Client: The site I want to cover has a single tryptophan, set in a helix. It belongs to a zinc finger domain-containing protein from Streptomyces, and my sequence may be just one domain.

The target is: MTSRAQLRLPQIEMRCSWCQASPGDPCTNQRGNRARRTDTHTARRDLWVIATTACPDCQAPAGTGCSAANGLPLTGVHPQREKSAADEHARAVEESSRNVQGRAERPR

My starting nanobody is: QVQLAESGGGLVQPGGSLRLSCSASGGFPFINSMGWYRQAPGKQRELVASIDMDDDSNTNYADSVKGRFTISRDNVEKRVYLEMNNLKPEDTAVYYCNADRFGVDYWGQGTQVTVSS

Predicted structure:
């Protein structure tokens, strides 16, 4: 069984733009010799937020980064977009749990 | 969320071929992998084949179908195909399309494949 921390962070399924960790692998420090076991780089989380949902603040569609009020790219994501991604993921997890037939499992 | 639609099942004689198709809607723009599972009466659902939806498109096959089944994907659309050749009675099952998006599994309604003379 993989660690609970790895399985609970949906952004782990993105490639990290900061440390280049592959989907499914933990982020590492800048030297690449220590794995982060309980979190990921902010850049990785931001990529997951962008991939997950449109931004309610700047209306960027899913897959497109946020824009600041002046029209320039935002370095991260708007807080409302992050909340939207988290809410959408939580709903998907709940829905998946209710739809399980009790006999079907997929090894992870 | 992601919705999956399967097609292509049916009745075929041993040694025959079928091609299953599955398309995904929702989950745009990102799905981690897609694939096929099957479930025969009285048995547990098992992986048949999967393909990663990234640039590498790595595949994985159950040992029982290697060399007979081929999974492929459409480069432009979120769609996968399962080419099933040299079908055997033991391949008889309901085949389910599966998609994984950020660790959450999505399932189609299933399509029946029956291999019988």
């Amino acid at each position: 069984m993989t660690s609970r921390a790895q399985l609970r962070l949906p952004q782990i399924e993105m490639r990290c733009s900061w440390c280049q960790a592959s989907p499914g692998d933990p982020c590492t420090n800048q030297r690449g010799n220590r794995a982060r076991r309980t979190d990921t780089h902010t850049a990785r989380r931001d990529l997951w937020v962008i991939a997950t949902t449109a931004c309610p603040d700047c209306q960027a569609p899913a897959g497109t980064g946020c824009s600041a009020a002046n029209g320039l790219p935002l370095t991260g994501v708007h807080p409302q977009r992050e909340k939207s991604a988290a809410d959408e993921h939580a709903r998907a997890v709940e829905e998946s749990s209710r739809n399980v037939q009790g006999r079907a499992e997929r090894p992870r | 969320q992601v919705q999956l639609a399967e097609s292509g099942g049916g009745l075929v004689q041993p040694g025959g071929s079928l091609r299953l198709s599955c398309s995904a809607s929702g989950g745009f723009p990102f799905i981690n992998s897609m694939g096929w599972y099957r479930q025969a009466p009285g048995k547990q659902r098992e992986l048949v084949a999967s393909i990663d939806m990234d640039d590498d498109s790595n595949t994985n096959y159950a040992d029982s179908v290697k060399g007979r089944f081929t999974i492929s994907r459409d480069n432009v659309e979120k769609r996968v195909y399962l080419e099933m050749n040299n079908l055997k009675p033991e391949d008889t099952a309901v085949y389910y399309c599966n998609a994984d998006r950020f660790g959450v599994d999505y399932w189609g309604q299933g399509t029946q494949v029956t291999v019988s003379s």

How should I read your answers?

Consultant: Every structure and binding effect here is a computational prediction, with no experimental measurement behind it. Numbering is sequential along each chain, not an antibody scheme. All substitutions are in the nanobody, and each variant is built on and compared with the reference, the best design so far.

Client: What does Asp54Tyr do in CDR2?

Consultant: It is predicted to improve binding and becomes the reference. The aspartate has no consistent partner, whereas the tyrosine rests against target Met14, plausibly covering a nonpolar side chain. Binder Asp55 also gains a salt bridge to target Arg15.

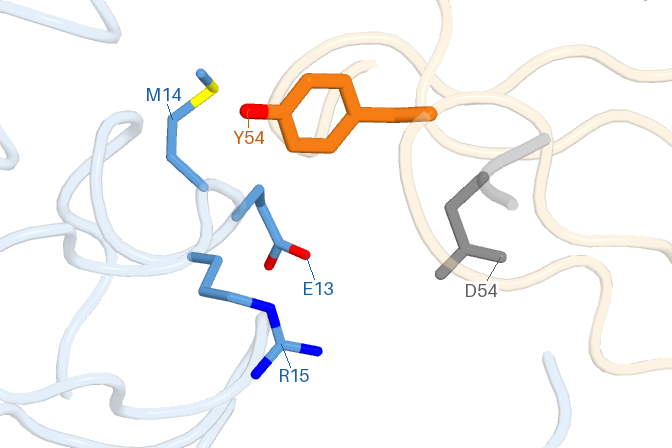
Asp54Tyr near target Glu13, Met14 and Arg15, with the old side chain gray, the new one orange and target residues blue. The close-ups each come from a single predicted structure, whose polar contacts are dashed; the text follows the consensus of the predictions, so the two can differ.

Client: And Arg101Leu, in CDR3?

Consultant: That scores below the reference and is dropped. The arginine hydrogen-bonds to the backbone of target Ala51 and Thr52, in a helix. Leucine's side chain cannot donate such bonds, which may be why the variant has no reliable placement on the target.

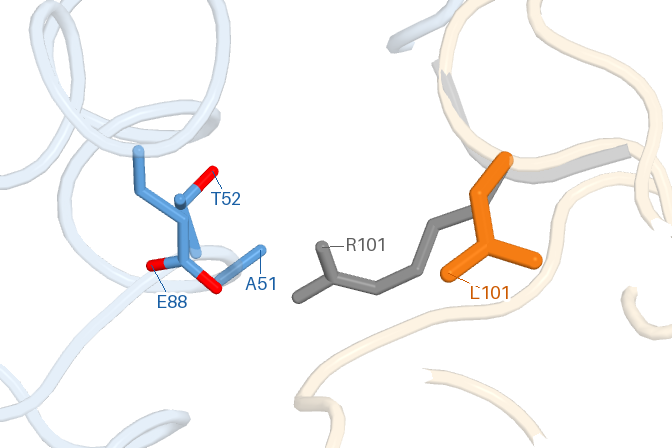
Arg101Leu overlaid on the earlier pose, with target Ala51, Thr52 and Glu88.

Client: What about Val104Ser, in the same loop?

Consultant: It is strongly disfavored by the calculation. Valine sits against Ala92 and Val93 on another target helix, and with serine the binding geometry becomes uncertain. A small polar group probably suits that hydrophobic patch poorly, so valine stays.

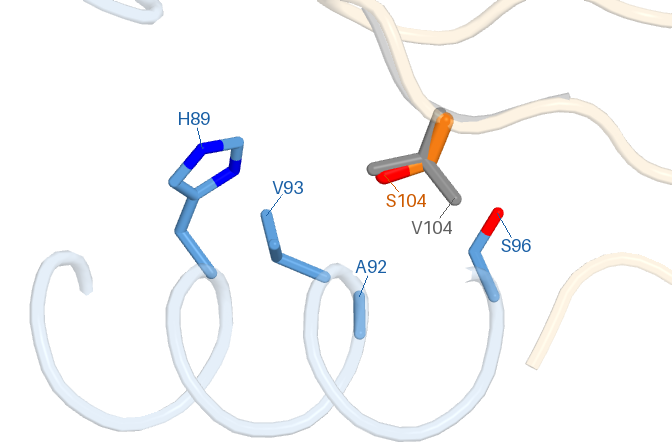
Val104Ser overlaid on the earlier pose, with target His89, Ala92, Val93 and Ser96.

Client: Suppose I combine Arg101Ile and Tyr106Pro in CDR3.

Consultant: The pair scores far below the reference, and neither is kept. Isoleucine gives up the arginine's backbone hydrogen bonds, while proline replaces a tyrosine that only grazes target Ala92 and could constrain the loop. No dependable pose emerges, and the blame cannot be divided.

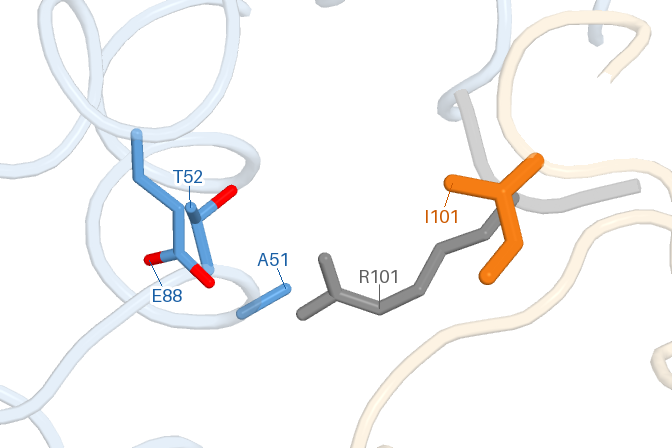
Arg101Ile overlaid on the earlier pose, with target Ala51, Thr52 and Glu88.

Client: How do Asp55Met and Phe102Val fare together?

Consultant: They are predicted to impair binding severely, leaving the pose unresolved and the reference unchanged. Binder Asp55 pairs with target Arg15 and touches Pro23, while the CDR3 phenylalanine nestles against target Met14, Thr52 and your tryptophan, Trp48. Methionine lacks the charge and valine the reach, so either could contribute.

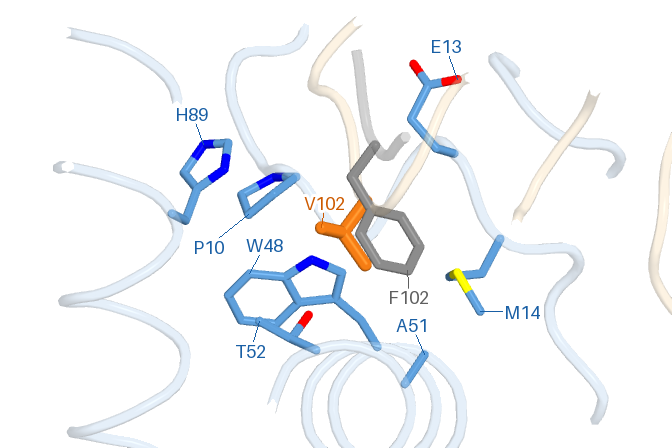
Phe102Val among target Pro10, Glu13, Met14, Trp48, Ala51, Thr52 and His89.

Client: What happens with Phe30Tyr in CDR1?

Consultant: It scores about level with the reference and is not adopted. Phenylalanine lies against target Ala51 and Gly63, and tyrosine against Met14 and Ala51. The added hydroxyl seems to be accommodated here without benefit.

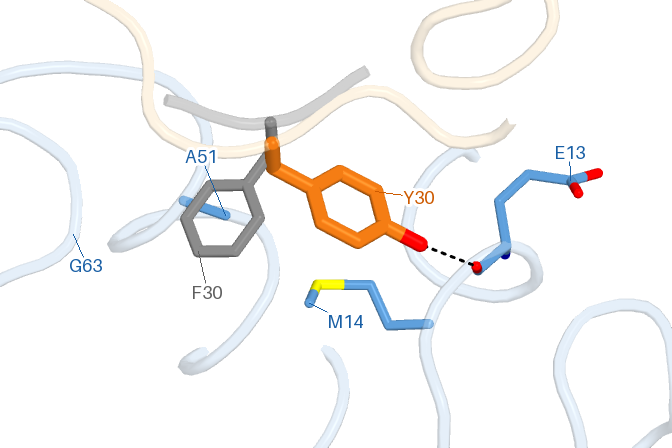
Phe30Tyr with target Glu13, Met14, Ala51 and Gly63.

Client: Back in CDR3, what of Val104Glu?

Consultant: It is predicted to destabilize the complex, so valine remains. The packing against target Ala92 and Val93 gives way to an uncertain pose. Both serine and glutamate lose out, suggesting that this patch prefers a nonpolar partner.

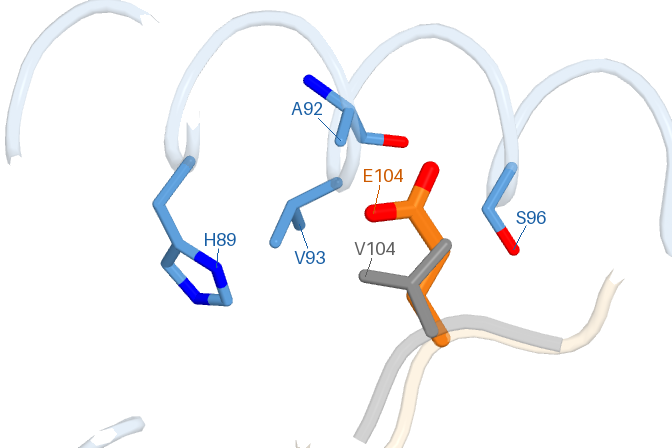
Val104Glu overlaid on the earlier pose, with target His89, Ala92, Val93 and Ser96.

Client: And Phe28Ala in CDR1 with Phe102Leu?

Consultant: The calculation is roughly indifferent, and the reference stands. Phe28 only brushes target Thr52 and Glu88, and alanine finds no lasting partner. Leu102 meets target Glu13 and Met14, no longer Trp48 and Thr52.

The nanobody also shifts. Its Asn32 reaches target Pro23 and its Asp100 pairs with target Arg108, but its Pro29, Asp55 and Arg101 lose their links to target Ala62, Arg15 and Thr52, respectively. These gains and losses may cancel out.

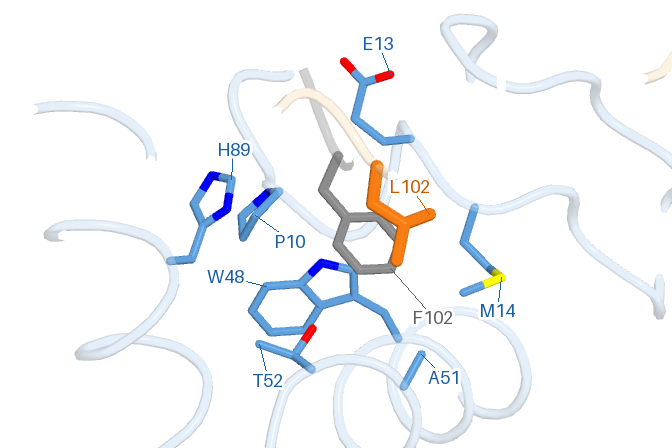
Phe102Leu among target Pro10, Glu13, Met14, Trp48, Ala51, Thr52 and His89.

Client: What does Arg101Met give?

Consultant: A large predicted loss of binding, so it is discarded. Methionine is long and flexible but cannot reproduce the hydrogen bonds to the backbone of target Ala51 and Thr52, and the complex is poorly defined. Together with leucine, this suggests that the arginine's polar, charged tip matters.

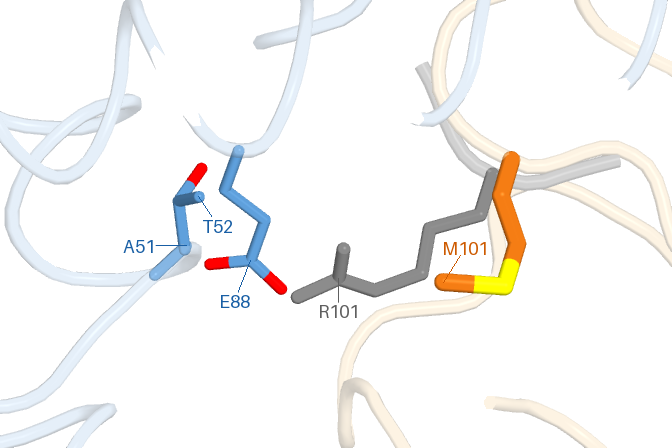
Arg101Met overlaid on the earlier pose, with target Ala51, Thr52 and Glu88.

Client: How about Asp105Glu with Tyr106Asn, at the end of CDR3?

Consultant: The calculation disfavors them, and both are dropped. Binder Asp105 forms a salt bridge with target Arg106, and binder Tyr106 skims target Ala92. Glutamate keeps the charge at greater length and asparagine removes a ring, but without a trustworthy pose I cannot say which matters.

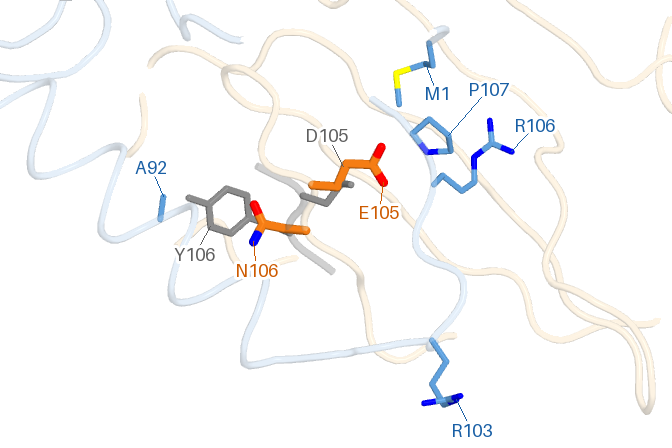
Asp105Glu and Tyr106Asn with target Met1, Ala92, Arg103, Arg106 and Pro107.

Client: What if CDR1 takes both Phe28Asp and Asn32Asp?

Consultant: That variant scores far below the reference and is set aside, with no clear docking arrangement. Asn32 hydrogen-bonds to the backbone of target Glu13, and Phe28 lies lightly against target Thr52 and Glu88. Each aspartate would put negative charge near a target glutamate, so repulsion is plausible at either position.

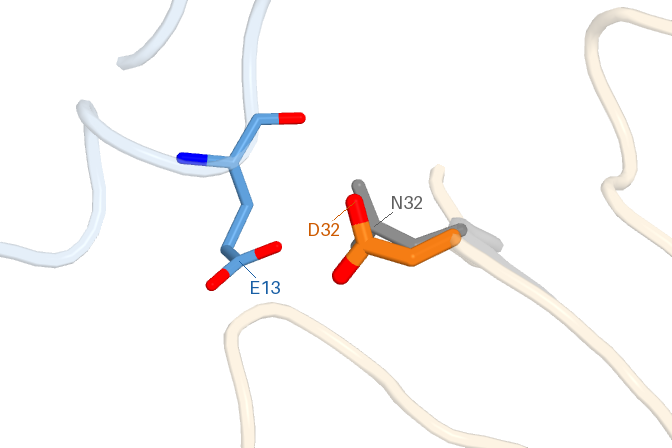
Asn32Asp overlaid on the earlier pose, with target Glu13.

Client: What is the prediction for Gly103Leu in CDR3?

Consultant: It is predicted to stabilize the complex and becomes the new reference. Glycine hardly reaches target Glu13. Leucine lies along target Arg8, Leu9, Pro10, Ile12 and Glu13, with a backbone hydrogen bond to Glu13, apparently filling vacant space on a largely nonpolar surface.

Other contacts appear too: binder Asn32 packs against target Glu13, binder Phe102 reaches target Pro10, and binder Arg101 forms a salt bridge with target Glu88.

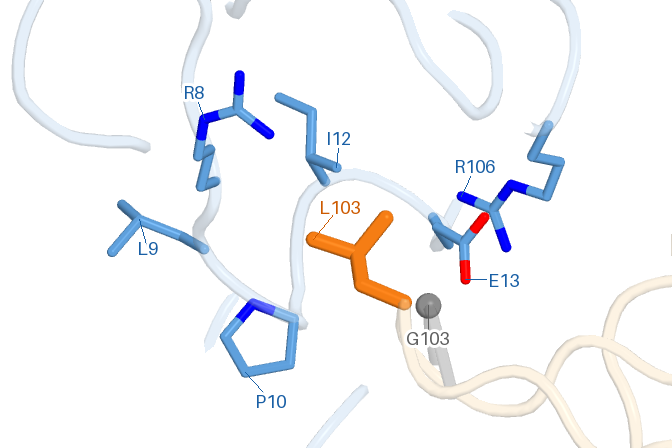
Gly103Leu with target Arg8, Leu9, Pro10, Ile12, Glu13 and Arg106.

Client: And Asn32Leu together with Asp100Arg?

Consultant: The pair is favored by the calculation and carried forward. Leu32 leans on target Glu13, as asparagine does. In CDR3, Asp100 has a salt bridge to target Arg106 but sits near the like-charged Glu13. Arginine contacts both, now with the like charge at Arg106.

Binder Phe30 trades target Ala51 for Glu13, and binder Pro29 picks up Ala51. Binder Arg101 gains a hydrogen bond to the backbone of target Ala51 but loses its Thr52 and Glu88 links. Relieving repulsion at Glu13 may help, though neither substitution can be credited alone.

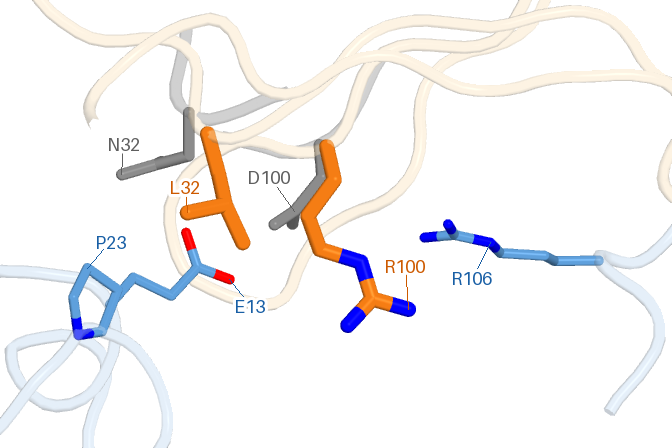
Asp100Arg and Asn32Leu with target Glu13, Pro23 and Arg106.

Client: What about Tyr54Trp with Phe102Gly?

Consultant: Predicted binding is badly impaired, the pose is in doubt, and the reference holds. Tyr54 covers target Met14 and Pro23 and hydrogen-bonds to the Arg15 backbone. Phe102 touches target Pro10, Met14, Trp48, Ala51 and Thr52, with a backbone hydrogen bond to Glu13. Glycine would presumably empty that pocket, though the bulkier tryptophan could also be at fault.

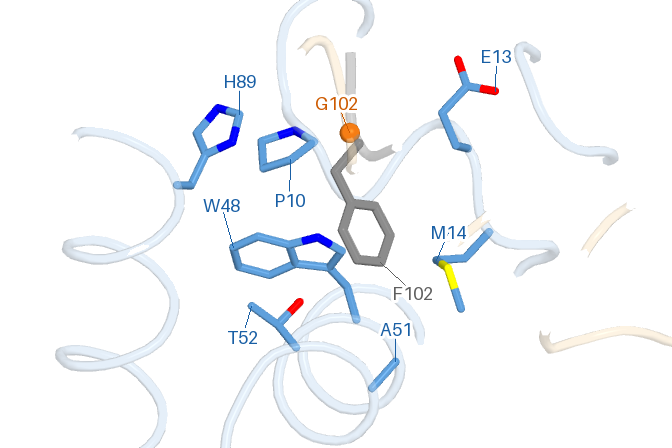
Phe102Gly among target Pro10, Glu13, Met14, Trp48, Ala51, Thr52 and His89.

Client: How does Asp55Tyr with Arg100Lys compare?

Consultant: It scores above the reference and replaces it. Position 55 exchanges its salt bridge to target Arg15 for packing against Met14, Arg15 and Pro23, plus a hydrogen bond to the Arg15 backbone. It takes over the Met14 and Pro23 contacts from binder Tyr54. Lys100 just brushes target Glu13, without the arginine's close approach to target Arg106. Better packing, less repulsion or both could explain the gain.

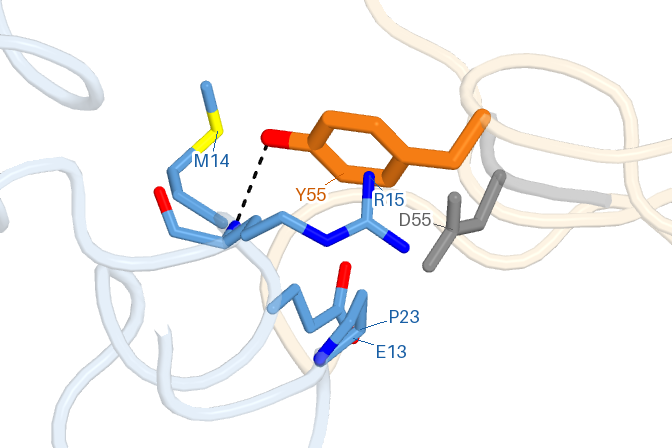
Asp55Tyr with target Glu13, Met14, Arg15 and Pro23.

Client: And Pro29Glu in CDR1 with Asp105Asn?

Consultant: Predicted binding is essentially unchanged, so neither is retained. Proline touches target Ala51, Ala62 and Gly63, whereas glutamate keeps only Ala62. Position 105 goes from a glancing contact with target Ser96 to a backbone hydrogen bond, which may offset the lost packing.

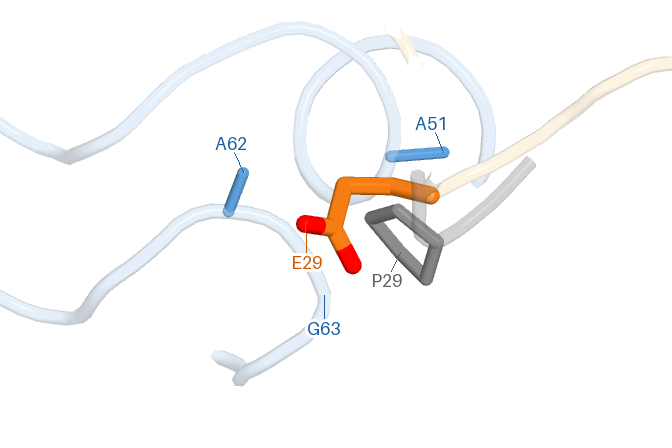
Pro29Glu with target Ala51, Ala62 and Gly63.

Client: What does Phe30Tyr do on this reference?

Consultant: Here it is strongly disfavored by the calculation, and phenylalanine stays. The ring now sits against target Glu13 and Met14, while tyrosine contacts Ala51 instead and the pose moves. Binder Asp105 gains a backbone hydrogen bond to target Ser96, but binder Pro29 loses target Gly63 and binder Leu103 loses target Leu9. The remodeled interface may have no room for the hydroxyl it tolerated earlier.

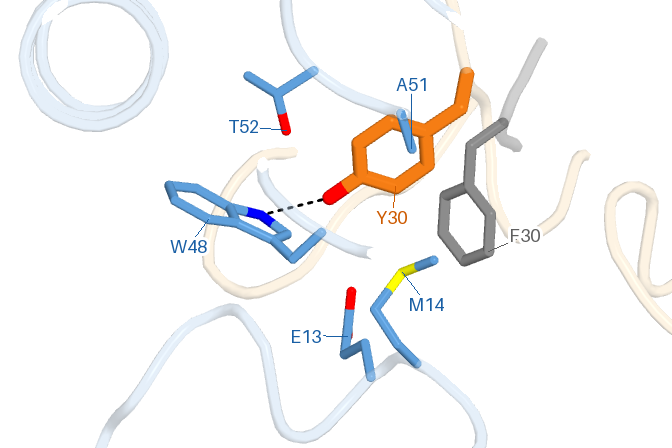
Phe30Tyr with target Glu13, Met14, Trp48, Ala51 and Thr52.

Client: Which design comes out best overall?

Consultant: The one carrying Asn32Leu, Asp54Tyr, Asp55Tyr, Asp100Lys and Gly103Leu. It scores far above the start, and its interface is predicted with confidence.

Its sequence is: QVQLAESGGGLVQPGGSLRLSCSASGGFPFILSMGWYRQAPGKQRELVASIDMYYDSNTNYADSVKGRFTISRDNVEKRVYLEMNNLKPEDTAVYYCNAKRFLVDYWGQGTQVTVSS

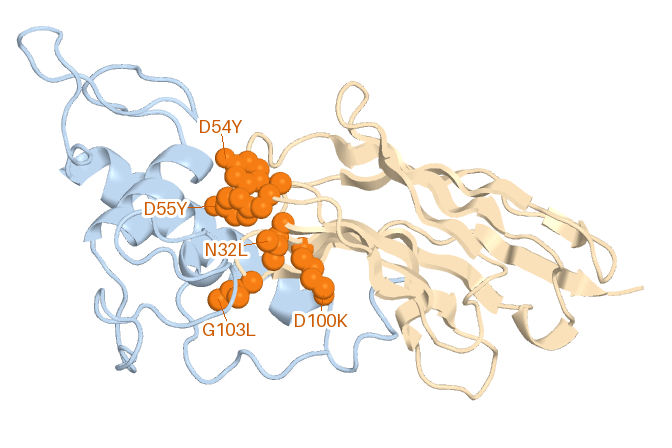
The whole final complex, with the target pale blue, the binder pale orange and side chains that differ from the start as orange spheres.

Client: So what does this target want from a binder?

Consultant: The predictions favor a hydrophobic CDR3 core: Phe102 in the pocket around target Met14 and Trp48, Leu103 along target Arg8 to Glu13, and Val104 on target Ala92 and Val93. Around it, binder Tyr55 covers target Met14, Arg15 and Pro23, binder Phe30 and Leu32 meet target Glu13, and binder Pro29 lies against target Ala51, Ala62 and Gly63. They also favor arginine at binder position 101 over the nonpolar replacements tried, although it is not among the main final contacts.

The calculations argue against polar residues at binder position 104, and against tyrosine at 30 in the final setting. More tentatively, since the evidence comes from paired substitutions, they disfavor very small side chains at 102 and acidic groups near target Glu13.